Scientist: Which surface of the bacterial cell division protein ZapA does this 69-residue minibinder cover?

The target sequence is MSKIVEINILGRDFQINCPDEEEEALIQSASYLNQKIDQLKESGVTGFDRLLLMASLNIIHESTNNNPENLTQLKLVQEKLNNFDKILDQALSNH

The starting design is SPISLPGILLFLAMAARFAFRVERKIREDDEDEDIEVEFEDDDSGLRFSFFYDAENGTISADISFLDDN

Predicted structure:
Amino acid sequence: MSKIVEINILGRDFQINCPDEEEEALIQSASYLNQKIDQLKESGVTGFDRLLLMASLNIIHESTNNNPENLTQLKLVQEKLNNFDKILDQALSNH
Amino acid sequence: SPISLPGILLFLAMAARFAFRVERKIREDDEDEDIEVEFEDDDSGLRFSFFYDAENGTISADISFLDDN
């Protein structure tokens, strides 16, 4: 079964349909992401992409207890976001 | 239930990126069309979808397992 959960990211609300059993993890992860973004903003970090990537890395780093795989995970996230941008470029093309 | 933290973070990052790009597009081009994109992440076994409803001005998203169809 799935359900709609309201999540706020960077001041924007999303209605997210997710599996019932994942609701708590989704809410907790979004809250944690926003907290890290706020900390980065207070330290002087700017730029939408930079804030999101750095916050995600900080969370992964904390959860993996300084595992060497952090740089690999970051690179994978960056590559997937780049691929997503290509999908968005096509979907947002105005012709 | 096995959605991994990296999978959730990727989904949230893509949701935020979608919203940012759509908002900029609407502001710059005064666009008034629905926009829908999908991304399949084999590493986490997840499908993400993102939808902008031009009639209501809302953004929604879906995260599910690839095997759920």

Colleague: The binder's helix lies along a largely hydrophobic surface formed by target helices, and its third strand pairs with a target strand at Q15 and N17. All structures and outcomes here are computed predictions, untested by experiment.

Scientist: Round one changes the binder by M14F and S64R. Helical M14 rests on target K80, L81 and F84; S64 has no stable contact. These changes would impair recognition of the target. True?

Colleague: Not true; predicted recognition stays about steady. The phenylalanine meets the same partners and the arginine only grazes target N17, so little seems gained. We keep the starting design.

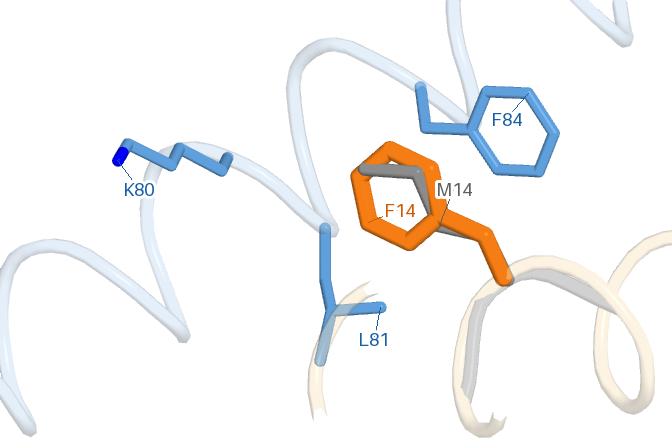
M14F beside target K80, L81 and F84, with the old side chain gray, the new one orange and target residues blue. Only one of the repeated predictions is pictured each time, with dashes for its possible hydrogen bonds; the discussion ignores those that don't recur across predictions.

Scientist: Next, A16I and E31D. Helical A16 touches target F48, while loop residue E31 has no regular partner. Might this variant be expected to bind more poorly?

Colleague: No, binding should be similar, and neither change stays. The isoleucine reaches target I9, L10, F14 and L52, suggesting room for a larger hydrophobe but no need for one.

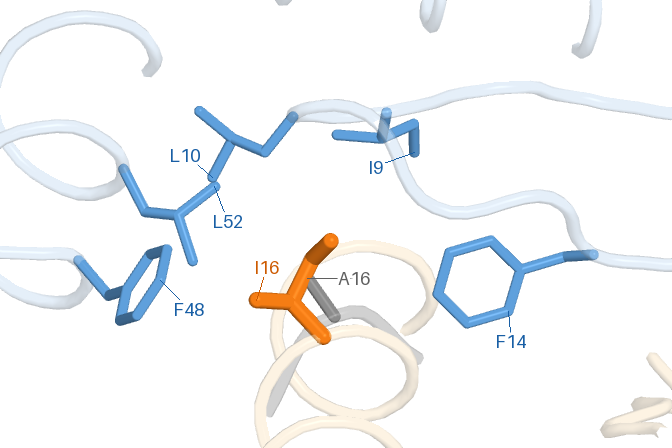
A16I with target I9, L10, F14, F48 and L52.

Scientist: Now L10R, A19N and A61L. Binder L10 contacts target K80 and L81, A19 meets R12 and F14, and A61 makes backbone hydrogen bonds with Q15 and N17. Is predicted binding better, or not?

Colleague: Not. It's far worse, with no reliable placement of the binder. Arginine near target K80, a polar group against F14 or crowding at the paired strand could each contribute.

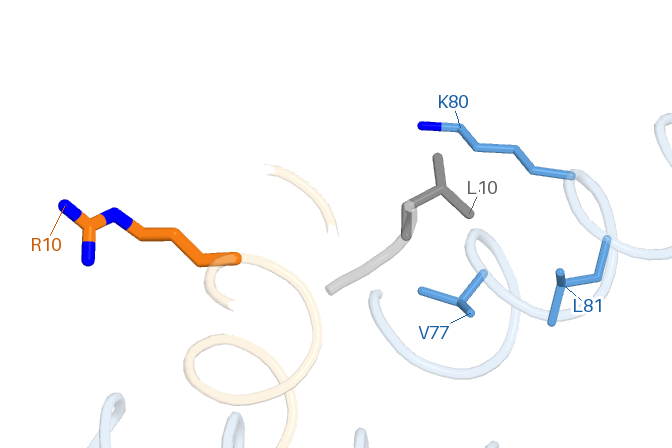
L10R with target V77, K80 and L81, the variant overlaid on the earlier design's pose.

Scientist: Take M14F with D62S and F65P. M14 has its earlier partners; on the third strand, D62 hydrogen-bonds to target N17 and F65 rests on P19. An upgrade over the running best?

Colleague: No, a predicted downgrade. The phenylalanine keeps methionine's partners and the serine bonds to N17's backbone, but the proline hardly reaches P19. That weakened contact is a plausible cause, though it isn't isolated.

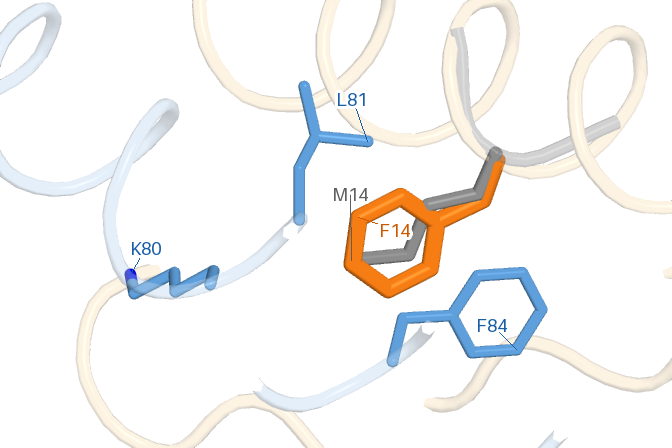
M14F against target K80, L81 and F84.

Scientist: Rate P6L with I59F: helps, hurts, or neutral? Helical P6 brushes target Q73, and strand residue I59 sits against target F14.

Colleague: Helps, by prediction, and both enter the running best. The leucine contacts Q73 and V77. The phenylalanine covers R12 and F14, and its backbone bonds to Q15. Fuller packing at either site may explain the gain.

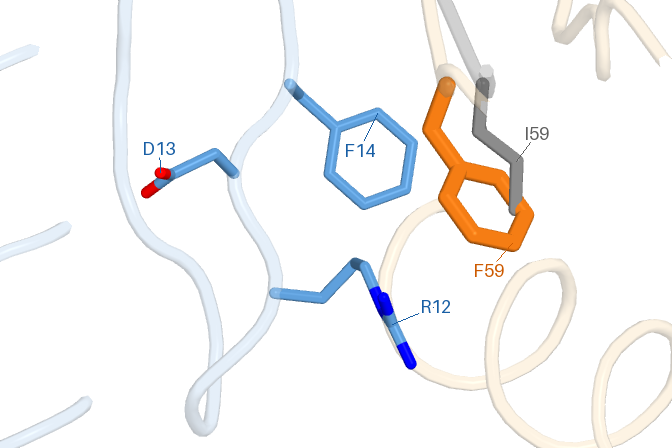
I59F beside target R12, D13 and F14.

Scientist: Then A13L and D62S. Helical A13 touches target L52 and L81, and D62 bonds to N17. Is the effect on affinity positive, negative, or null?

Colleague: Positive in the prediction, so both carry forward. The leucine adds target L33, while the serine only skims N17. Filling hydrophobic space seems the likelier benefit, although the changes come together.

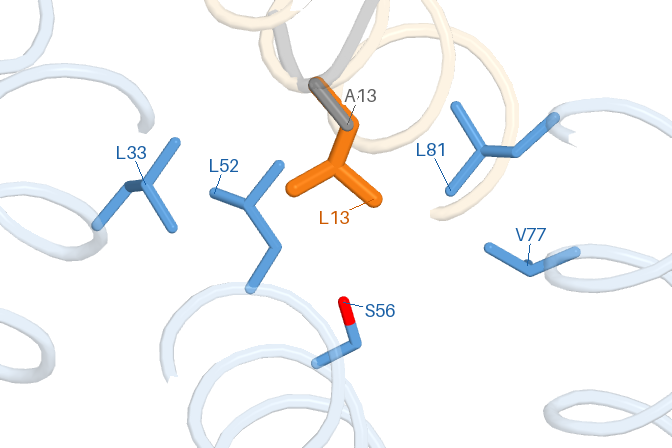
A13L among target L33, L52, S56, V77 and L81.

Scientist: Consider E31N, F50W and A61K. E31 grazes target H95, second-strand F50 contacts F84, and A61 pairs with Q15 and N17. This set would impair recognition. True?

Colleague: True, predicted recognition is greatly impaired. Neither asparagine nor tryptophan holds a contact, and the lysine lies on target F14 without alanine's backbone bonds. Disrupted strand pairing may be responsible.

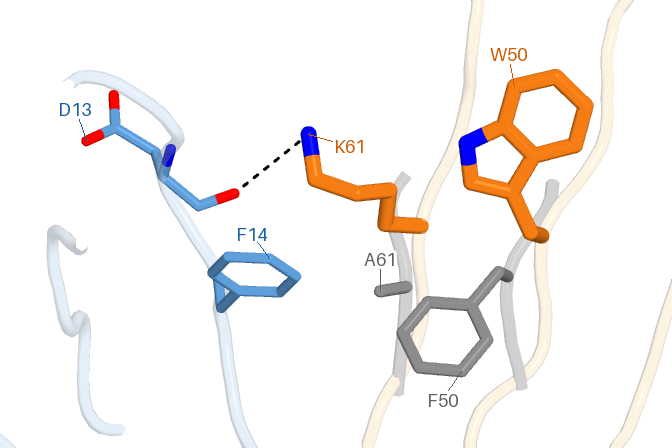
A61K and F50W with target D13 and F14, the old binder overlaid on the new pose.

Scientist: Might L5D, F50W and A61T together bind more poorly? Helical L5 lightly touches target S29, I59 and S63; F50 and A61 are as before.

Colleague: Yes, much poorer binding is expected. The tryptophan keeps F84 and the threonine bonds to Q15 and N17, but the aspartate only brushes A25 and S29, and the binder's first residues lose target E22. Added charge or bulk may unsettle the fit.

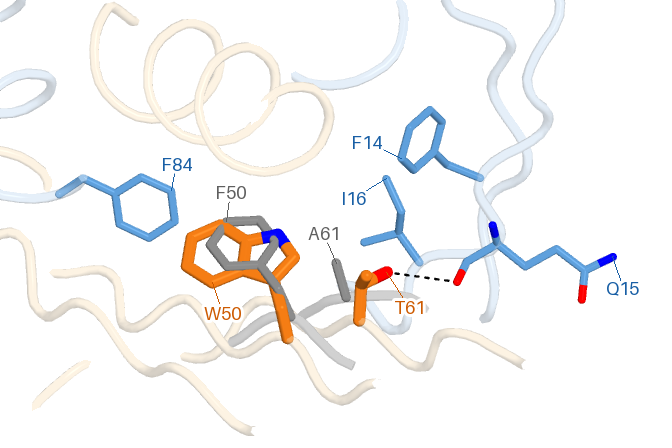
A61T and F50W with target F14, Q15, I16 and F84.

Scientist: Now A16D and F59R. In the running best, A16 touches target L10, while F59 contacts F14 and pairs with Q15. Is binding better, or not?

Colleague: Not; it's predicted to be far worse. The aspartate forms a salt bridge with target R12 but sits against F48 and near the like-charged D49. The arginine loses phenylalanine's contacts. Charge probably suits these hydrophobic surroundings poorly.

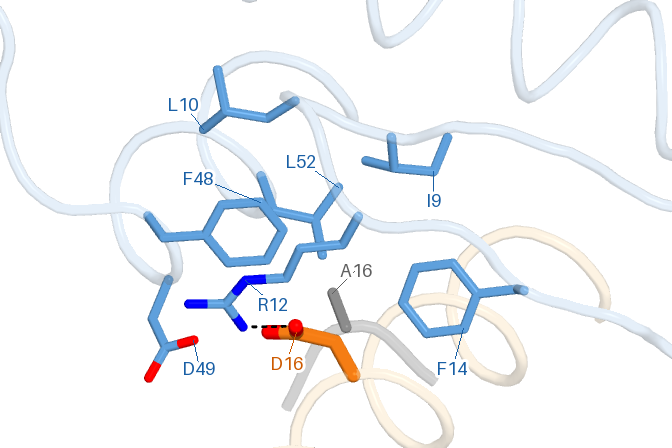
A16D with target I9, L10, R12, F14, F48, D49 and L52.

Scientist: Are E23G and F39W an upgrade? Helical E23 forms a salt bridge with target R12, and first-strand F39 lies on K80, F84 and I87.

Colleague: No, a sideways move in predicted binding. Glycine gives up the bridge and tryptophan adds target N83. Either both matter little or they offset each other.

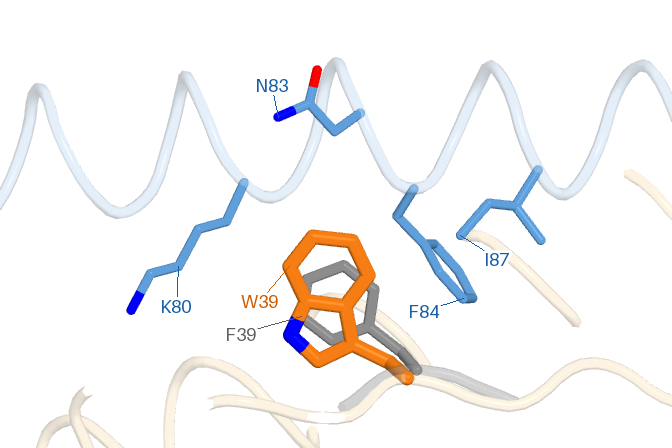
F39W against target K80, N83, F84 and I87.

Scientist: Rate L10W with R17K. Binder L10 touches target K80, and helical R17 bridges to D49 and D85.

Colleague: Neutral, as modelled. Tryptophan still meets K80, while lysine keeps the bridges and leans on F48 and L88. Both apparently preserve the old roles, and the running best stands.

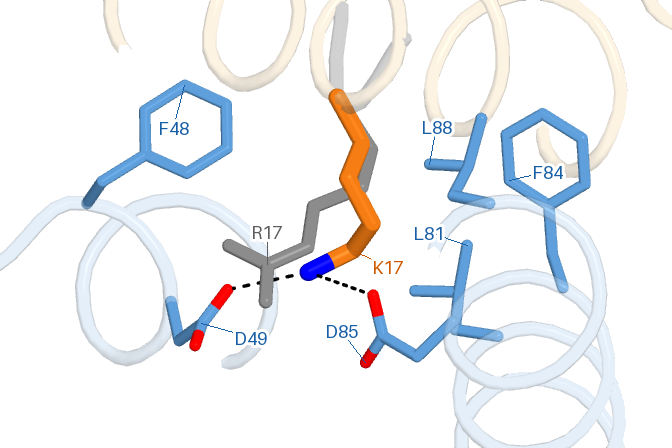
R17K with target F48, D49, L81, F84, D85 and L88.

Scientist: What effect do I8L and L12N have on affinity? In the helix, I8 touches target A25 and L26, and L12 touches I9, L26, S29 and A30.

Colleague: About null, in the prediction. The new leucine adds S29. The asparagine sheds hydrophobic contacts but keeps A30 and hydrogen-bonds to S29, which may compensate.

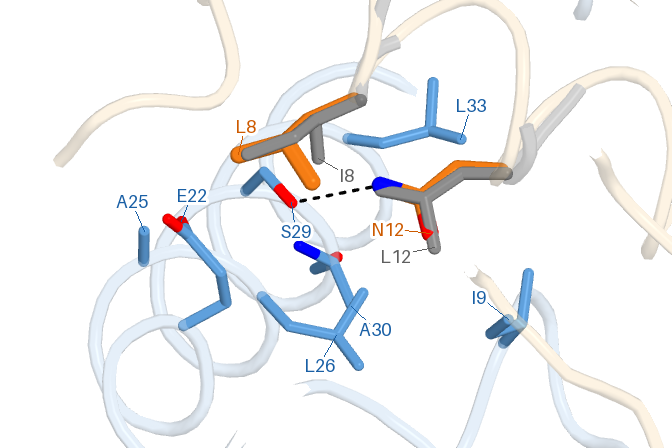
L12N and I8L with target I9, E22, A25, L26, S29, A30 and L33.

Scientist: D41Q with S62T would impair recognition. True? First-strand D41 forms a salt bridge with target K80, and S62 skims N17.

Colleague: True, predicted recognition suffers. Threonine rests on N17, but glutamine touches K80 without pairing charges. The bridge from binder R21 to target D85 also goes. Losing the acid beside K80 may be the cost.

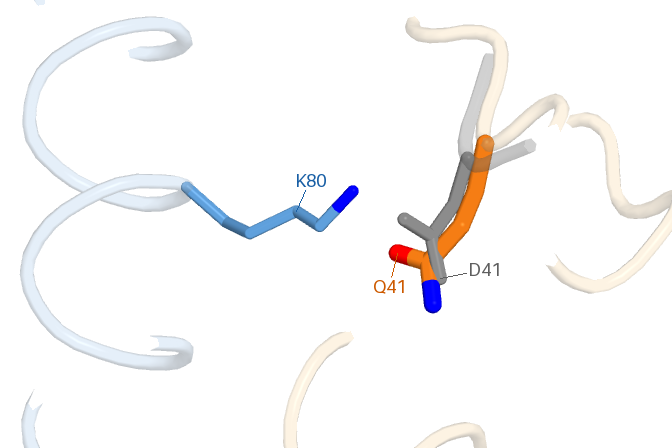
D41Q beside target K80.

Scientist: Might S1Y and I63T be expected to weaken binding? S1 hydrogen-bonds to target E22; third-strand I63 pairs with N17 and contacts C18.

Colleague: Yes, far poorer binding is expected. Tyrosine finds no lasting partner, and threonine merely grazes N17, losing the backbone bond and C18. Either lost anchor could matter.

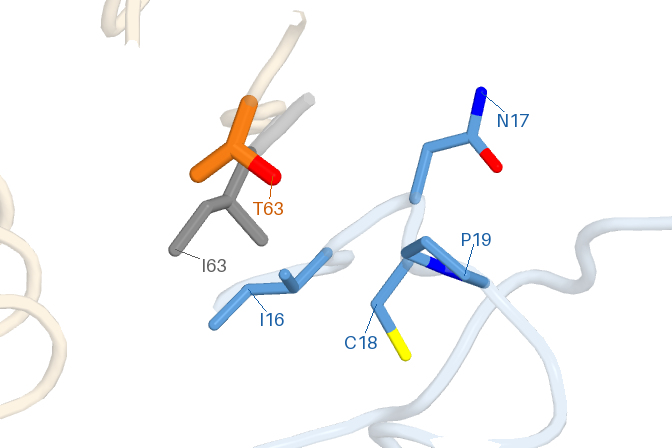
I63T with target I16, N17, C18 and P19.

Scientist: Is binding better after F20W and A61M? Helical F20 rests on target F48, and A61 pairs with Q15 and N17.

Colleague: No, it's predicted to be worse. Tryptophan adds D49; methionine gains F14 but loses the Q15 backbone bond. Every larger residue tried at binder position 61 accompanies a decline, suggesting tight space, though none is tried alone.

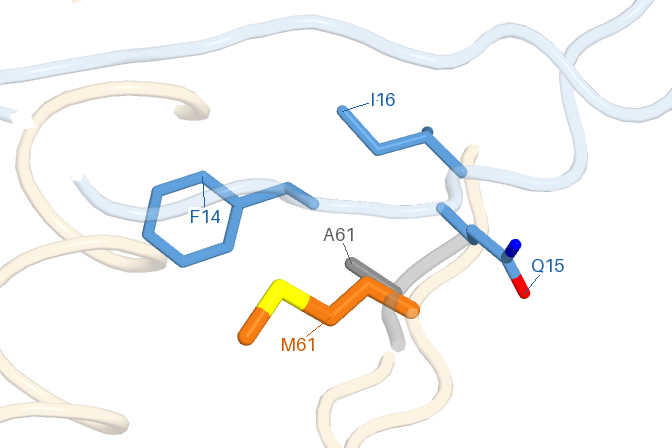
A61M with target F14, Q15 and I16.

Scientist: Are R17L, E33R and F39Y an upgrade over the running best? R17 bridges to target D49 and D85, loop residue E33 brushes H95, and F39 contacts K80, F84 and I87.

Colleague: Yes, a predicted upgrade, and all three stay. Leucine trades the bridges for packing against F48, D85 and L88. Arginine bonds to the backbone of A91 and S93, while tyrosine retains only F84. The hydrophobic contact or the new loop anchor could explain it.

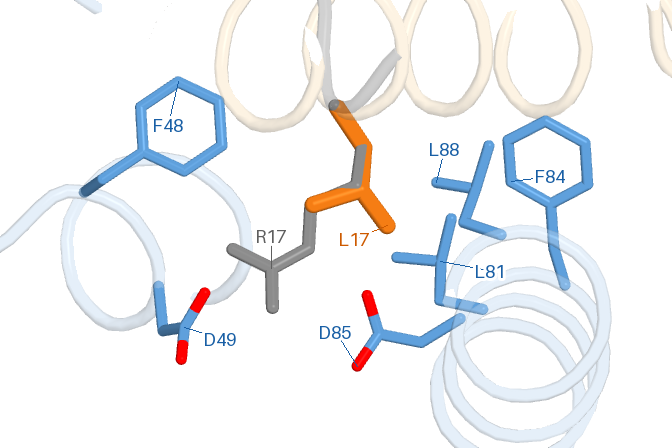
R17L with target F48, D49, L81, F84, D85 and L88.

Scientist: Which design is best overall?

Colleague: That one, predicted to be far better than the start, with a confidently modelled interface. It carries P6L, A13L, R17L, E33R, F39Y, I59F and D62S.

Its sequence is SPISLLGILLFLLMAALFAFRVERKIREDDEDRDIEVEYEDDDSGLRFSFFYDAENGTFSASISFLDDN

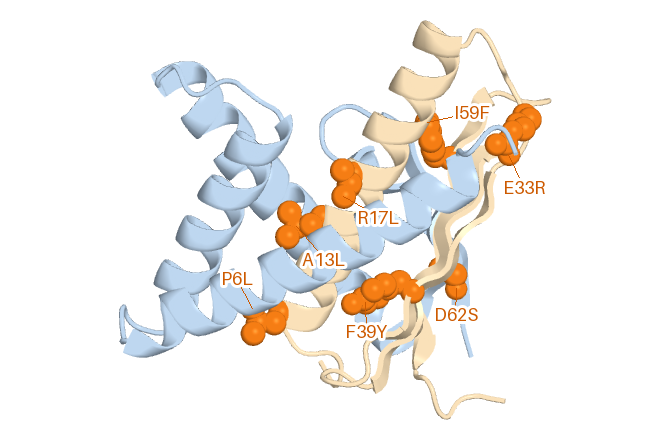
The whole final complex, target pale blue and binder pale orange, with side chains that differ from the start as orange spheres.

Scientist: So what does this target want from a binder?

Colleague: The predictions favor a hydrophobic helix face, with leucines at binder positions 6, 13 and 17, and F18, V37 and F50 around target F84. They favor strand pairing with target Q15 and N17, using an aromatic at binder position 59, a small residue at 61 and a hydrophobe at 63. The best design also has D41 by target K80, R21 by D85 and D89, and R33 by the backbone of A91 and S93.

Changes come in groups, so individual credit is uncertain, but the predictions argue against charge at binder positions 5, 10, 16 and 59, bulk at 61, tryptophan at 50, and removing the acid at 41.